Mutating a minibinder against gluconokinase

The target is gluconokinase from Sphingomonadales.

Target sequence: MTSAPLVVMGVSGSGKSTLAQALAARLGRRFVEGDACHPPANIVKMAAGVPLTDEDRRPFLDNVAASLCDPALGPAVASCSALKRSYRDRLRARCENLVFVLPYVLPDVLVARMQQRAHFMPLSLLADQLATLERPGNGERAIILDGTVTIARLVAEVESALATLDD

Starting binder sequence: NPLTFEEFKRLRKEFAKEIMKIYEKYKKGEMSDKEFYREVKKLFREIFGEDGAFLFDVMMDYYMN

Every structure and binding change described here is a computational prediction, not an experimental observation.

1. Q: Would you keep the T4V+F36Y mutant or drop it? A: Drop it; predicted binding suffers. In the binder's opening loop, Val4 rests against target Phe120, which threonine only grazed, but neighbouring Leu3 loses that contact. On helix 2, Tyr36 meets target Pro40 and Ile43 as phenylalanine did. Its added hydroxyl may suit this nonpolar patch poorly, though either mutation could be responsible.

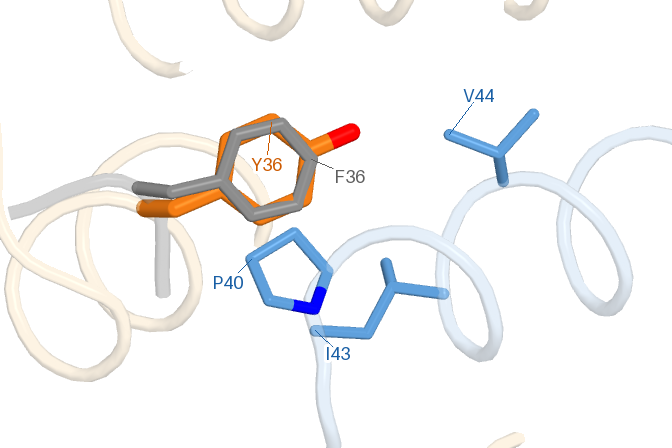
F36Y beside target Pro40, Ile43 and Val44, with the old side chain in gray, the new one in orange and target residues in blue. These views use one predicted model apiece and draw its polar contacts as dashes; the text counts only contacts that most of the models share.

2. Q: How does L3M+Y26A affect recognition of the target? A: Predicted recognition looks essentially the same, so the baseline stays. Binder Met3 only brushes target Phe120, where leucine sat firmly, and Ala26 on helix 1 gives up tyrosine's contact with target Pro40. Either these contacts matter little or gains elsewhere, such as binder Phe36 reaching target Val44, offset them.

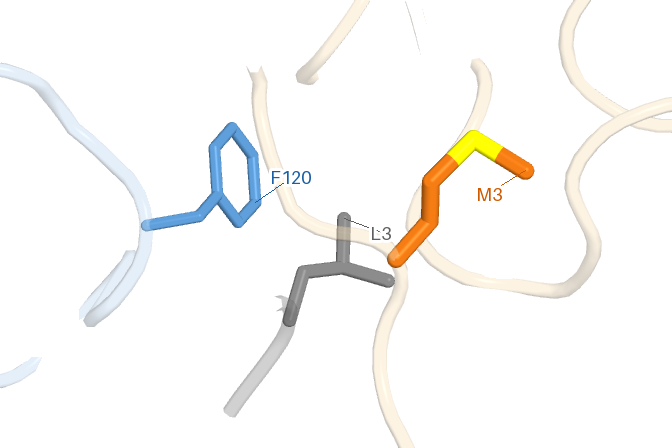
L3M near target Phe120.

3. Q: What does F36L+D61E do to affinity for the target? A: It sharply reduces predicted affinity, and the mutant is dropped. No reliable bound arrangement emerges, so the new contacts are unknown. In the baseline, binder Phe36 lies against target Pro40 and Ile43, while Asp61 on helix 3 hydrogen-bonds to target Ser12 and Ser81 and forms a salt bridge with target Lys16. A longer glutamate might upset that network, but the pair cannot show which mutation does the damage.

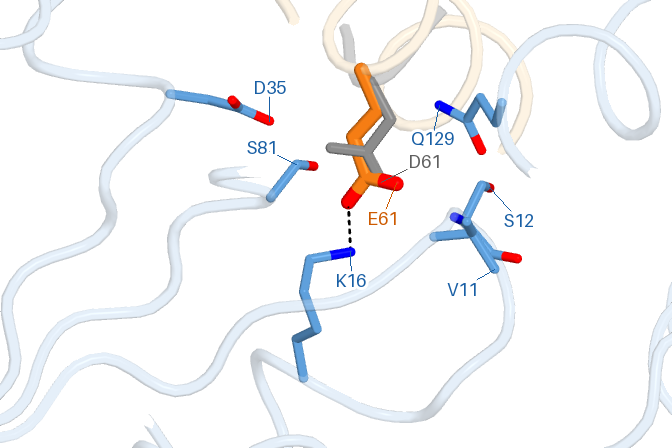
D61E with target Ser12, Lys16, Asp35, Ser81 and Gln129.

4. Q: Does F36Y+D51E compromise binding relative to the baseline? A: Yes, it is predicted to, and the baseline stands. Glu51 on binder helix 3 forms a salt bridge with target Arg117, which aspartate hardly reached. Tyr36 keeps target Pro40 and Ile43, but binder Asp33 and Val40 lose their respective contacts with them. Both F36Y mutants fare worse, which casts suspicion on the tyrosine without isolating it.

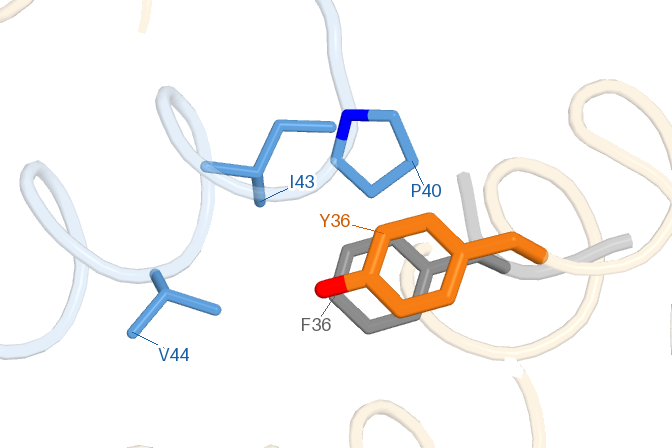
F36Y next to target Pro40, Ile43 and Val44.

5. Q: Would you keep M60L or drop it? A: Drop it; modelled binding weakens. On binder helix 3, Leu60 retains methionine's contact with target Asp35 and adds target His38 and Met46. However, binder Asp61 no longer nestles against target Ser12, and binder Tyr23 loses target Ala41. Branched leucine may fit less easily than flexible methionine, shifting the binder despite touching more of the target.

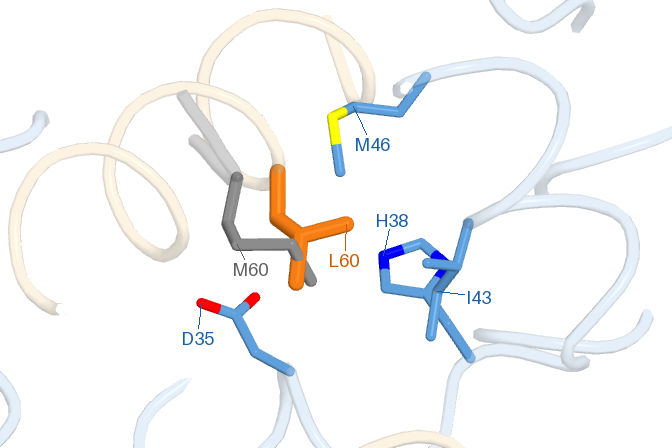
M60L among target Asp35, His38, Ile43 and Met46.

6. Q: What effect does F8M+M64K have on recognition? A: Recognition suffers in the prediction, so neither mutation is kept. Met8 on binder helix 1 loses phenylalanine's contact with target Phe120. At the end of helix 3, Met64 lay among target His38, Asn42, Ile43, Met46 and Leu52. Lys64 trades these for a salt bridge to target Asp35 and a backbone hydrogen bond with target Arg57. The lost aromatic contact or the new charge could account for the decline.

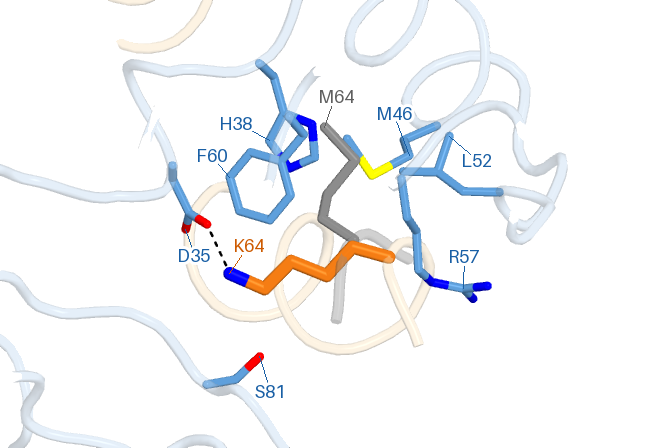
M64K with target Asp35, His38, Met46, Leu52 and Arg57.

7. Q: What does Y23S+F36P do to affinity? A: Computed affinity falls steeply, and the mutant is discarded. Tyr23 on binder helix 1 covered target Pro40, Ala41 and Val44, whereas serine just skims Val44. Binder Pro36 keeps target Pro40 but loses Ile43. Two aromatic rings thus leave the same target helix, and proline may also distort the binder's helix 2.

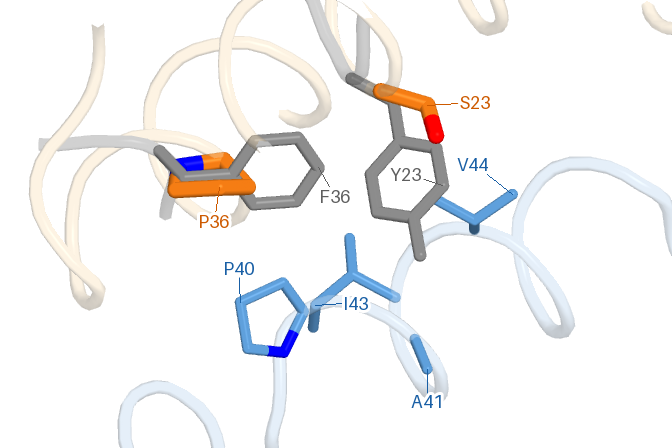
F36P and Y23S facing target Pro40, Ala41, Ile43 and Val44.

8. Q: Does F36W+V58L compromise binding? A: Yes, severely according to the prediction, so the baseline holds. Binder Trp36 still meets target Pro40 and Ile43. On helix 3, Val58 sat against target Met114 and Met121, while Leu58 makes only glancing contact with target Ser12, Met121 and Gln129. Both replacements are larger, so crowding at either site is plausible.

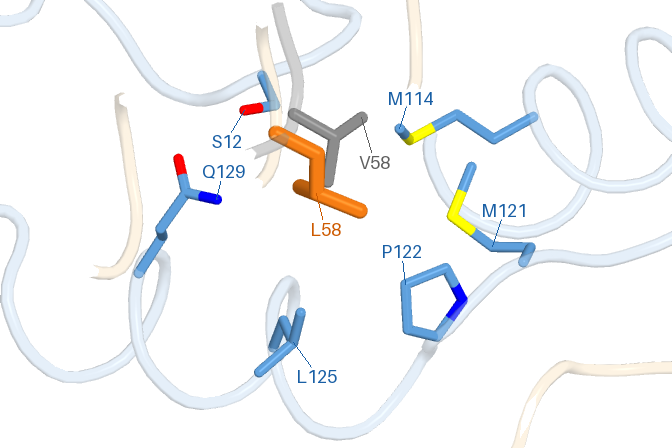
V58L near target Ser12, Met114, Met121 and Gln129.

9. Q: Is Y23L one to keep or to drop? A: Drop it; predicted binding suffers badly. Binder Leu23 holds on to target Val44 but no longer reaches Pro40 or Ala41. This single mutation shows that hydrophobic character alone is insufficient here. Tyrosine's long, flat side chain probably matters because it spans a turn of the target helix.

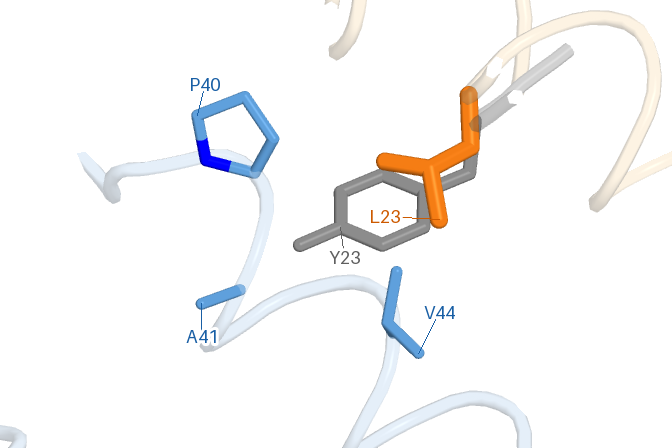
Y23L opposite target Pro40, Ala41 and Val44.

10. Q: How well does A16R+Y23I recognise the target? A: Far less well than the baseline in the model, so it is set aside. On binder helix 1, Arg16 finds no stable partner, where alanine lightly touched target Ala47. Ile23, like leucine, keeps target Val44 and loses Pro40 and Ala41. That repeated loss makes position 23 the likelier cause, though arginine may contribute.

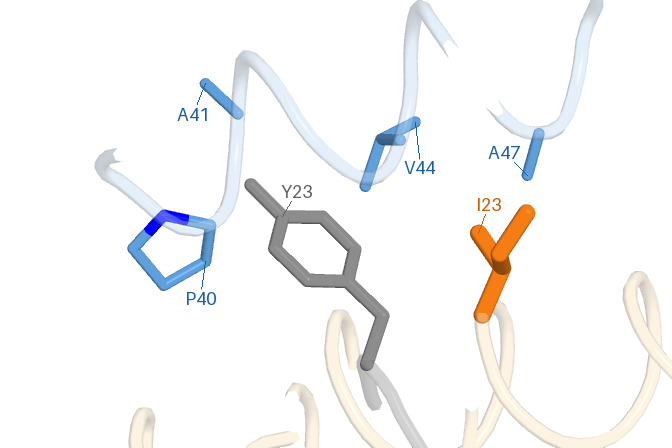
Y23I with target Pro40, Ala41, Val44 and Ala47.

11. Q: What does D33Q do to affinity? A: It leaves predicted affinity about where it was and is not carried forward. Gln33 on binder helix 2 keeps aspartate's contact with target Pro40 and adds hydrogen bonds to the backbone of target Ala36, Cys37 and His38. Such bonds may merely replace bonds to water, bringing little net gain.

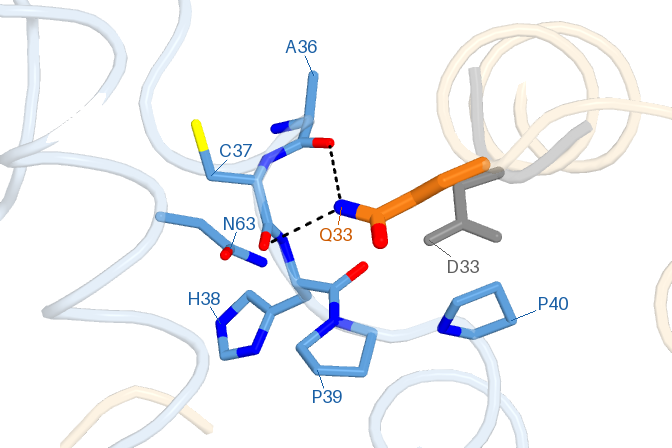
D33Q alongside target Ala36, Cys37, His38 and Pro40.

12. Q: Does Y26K compromise binding relative to the baseline? A: Yes, computed binding is weaker, and tyrosine stays. Binder Lys26 still touches target Pro40, although binder Tyr23 loses target Ala41 and binder Asp61 sits less snugly on target Ser12. Since alanine was tolerated here alongside L3M, lysine's charge or flexibility is a likelier problem than the missing ring.

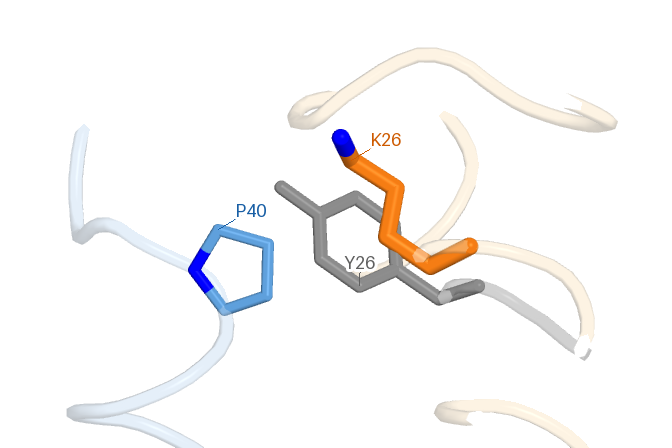
Y26K beside target Pro40.

13. Q: Would you keep L3I+I19L or drop it? A: Either way; predicted binding hardly shifts, and the baseline remains. Binder Ile3 rests on target Phe120 as leucine did. On helix 1, Leu19 keeps target Ile43 and exchanges Ala47 for Val44. These swaps preserve size and hydrophobicity, which seems to be enough at both sites.

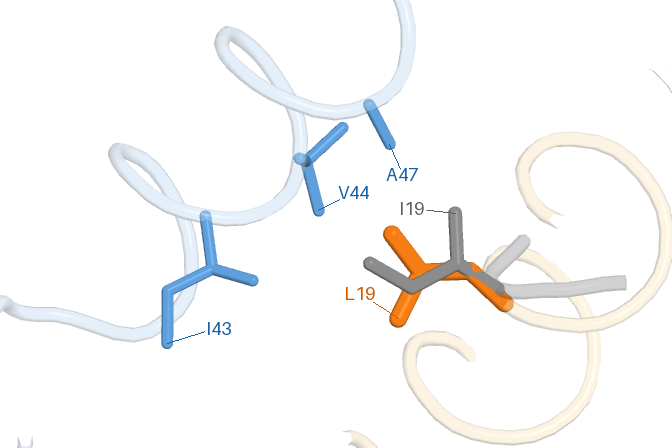
I19L near target Ile43, Val44 and Ala47.

14. Q: How does F8Y affect recognition of the target? A: Predicted recognition improves, and this mutant becomes the baseline. Binder Tyr8 preserves the ring contact with target Phe120 and extends to Met121. Binder Tyr62 also gains target Ser12 and Met121, and binder Asp61 gains a backbone hydrogen bond with target Gln129. No hydrogen bond from the new hydroxyl to the target appears, so the benefit may come from better seating against this target loop.

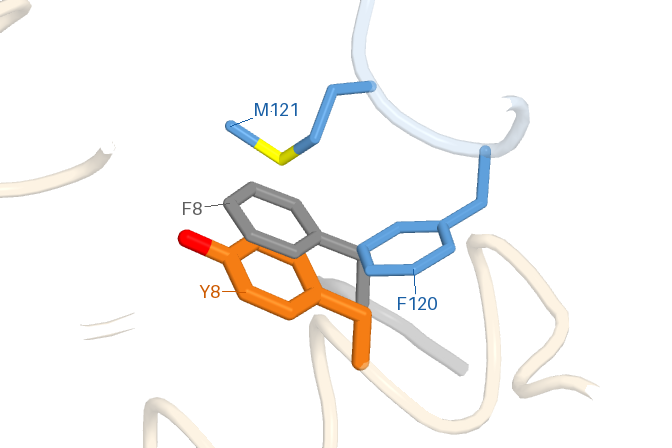
F8Y with target Phe120 and Met121.

15. Q: What does I19A do to affinity? A: It leaves modelled affinity much the same, so the F8Y baseline stays. Binder Ala19 loses target Ile43 and only grazes Ala47. Meanwhile binder Val40 regains target Ile43 and binder Met60 reaches target Met46, perhaps compensating. With leucine also tolerated, position 19 looks forgiving.

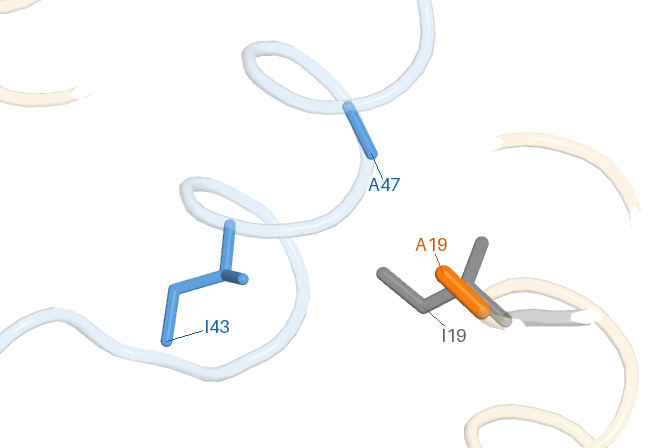
I19A facing target Ile43 and Ala47.

16. Q: Does A16N+M64G compromise binding? A: No, it is a predicted improvement, and both mutations join F8Y in the baseline. Binder Asn16 settles against target Ala48, where alanine only brushed Ala47. Gly64 gives up methionine's contacts with target His38, Asn42, Ile43, Met46 and Leu52 and makes a backbone hydrogen bond with target Arg57. Lys64 made that bond too, in a mutant that fared worse, so the bond alone is no guarantee. Glycine may let the helix end sit more comfortably, but credit belongs to the pair.

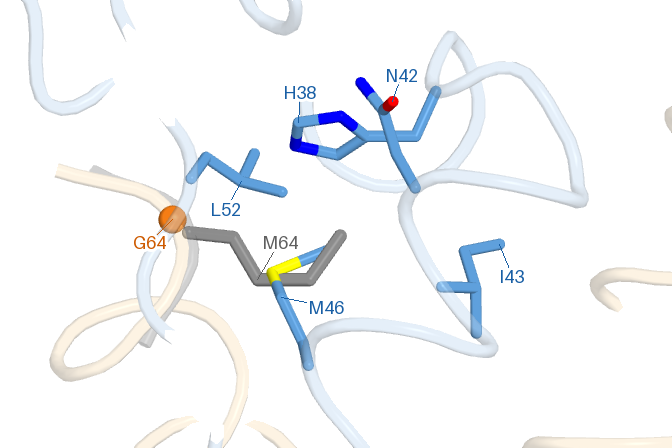
M64G among target His38, Asn42, Ile43, Met46 and Leu52.

17. Q: Would you keep F36L on its own or drop it? A: Drop it; predicted binding suffers greatly. Binder Leu36 keeps target Pro40 but trades Ile43 for Val44. Binder Tyr23 loses target Pro40, and binder Arg12 loses a hydrogen bond to the backbone of target Met46. The phenylalanine ring therefore seems to help position the whole binder, and its loss may be enough to explain the earlier F36L+D61E result.

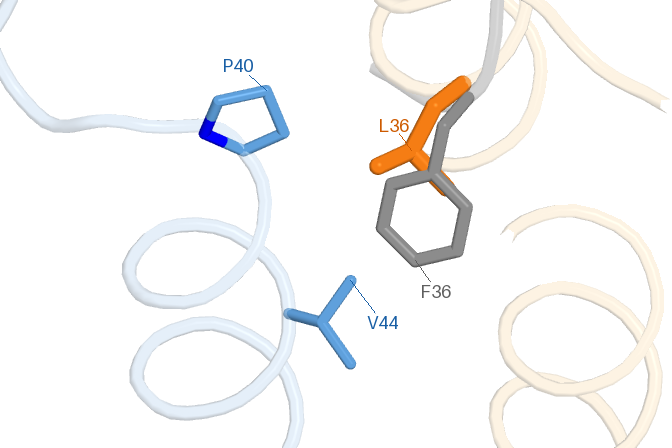
F36L near target Pro40 and Val44, with the old binder laid onto the new pose.

18. Q: What effect does M59V+M60L have on recognition? A: Computed recognition suffers, and the baseline is retained. On binder helix 3, Val59 skims target Met46 and Ala47 and Leu60 meets target Asp35 and Met46, much as the methionines did. Elsewhere, binder Arg12 loses its hydrogen bonds to the backbone of target Met46 and Ala47, and binder Tyr37 loses its bond to target Glu33. The local contacts explain little, but the result agrees with M60L alone.

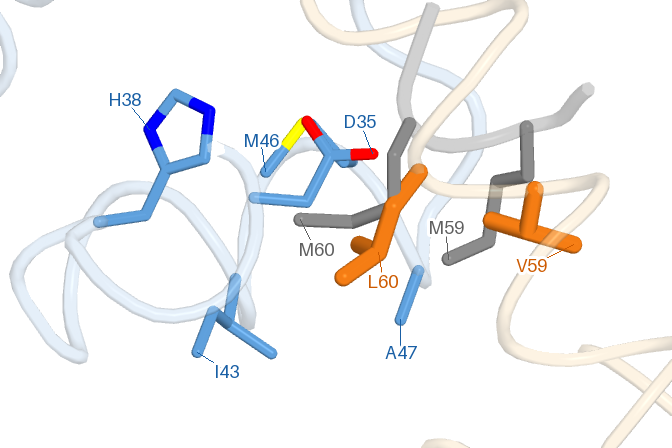
M60L and M59V with target Asp35, His38, Ile43, Met46 and Ala47.

The best design is F8Y+A16N+M64G, predicted to bind far better than the starting binder, with a confidently modelled interface.

Final binder sequence: NPLTFEEYKRLRKEFNKEIMKIYEKYKKGEMSDKEFYREVKKLFREIFGEDGAFLFDVMMDYYGN

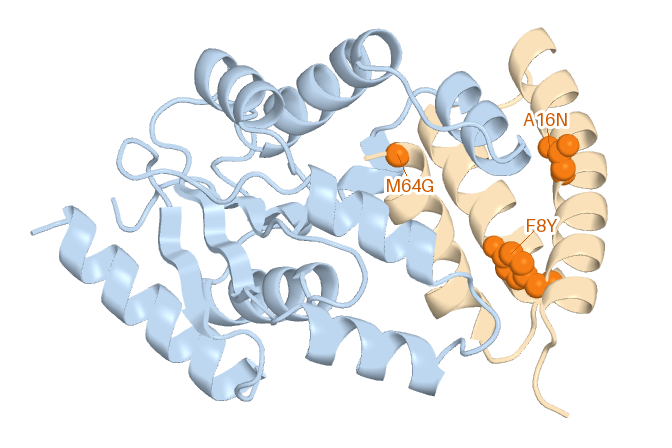
The final complex, with the target in pale blue, the binder in pale orange and the side chains that differ from the start as orange spheres.

Q: What does this target want from a binder? A: Above all, the predictions favor aromatic side chains against the target helix bearing Pro40, Ala41, Ile43 and Val44. Binder Tyr23 and Phe36 supply them, and every mutant that replaces either fares worse. At target Phe120 and Met121, tyrosine is favored over phenylalanine at binder position 8. Flexible methionine is preferred to leucine at position 60, and Asn16 and Gly64 are favored as a pair.

The best model also keeps binder Val58 against target Met114, binder Asp61 bonded to target Ser12, Lys16 and Ser81, and binder Tyr37 and Lys41 bonded to target Glu33, though none is tested alone. Binder positions 3, 19 and 33 tolerate the changes tried. The predictions argue against aliphatic replacements for Tyr23 or Phe36, lysine at position 26, and choosing a mutation merely because it adds a salt bridge, a hydrogen bond or extra contact.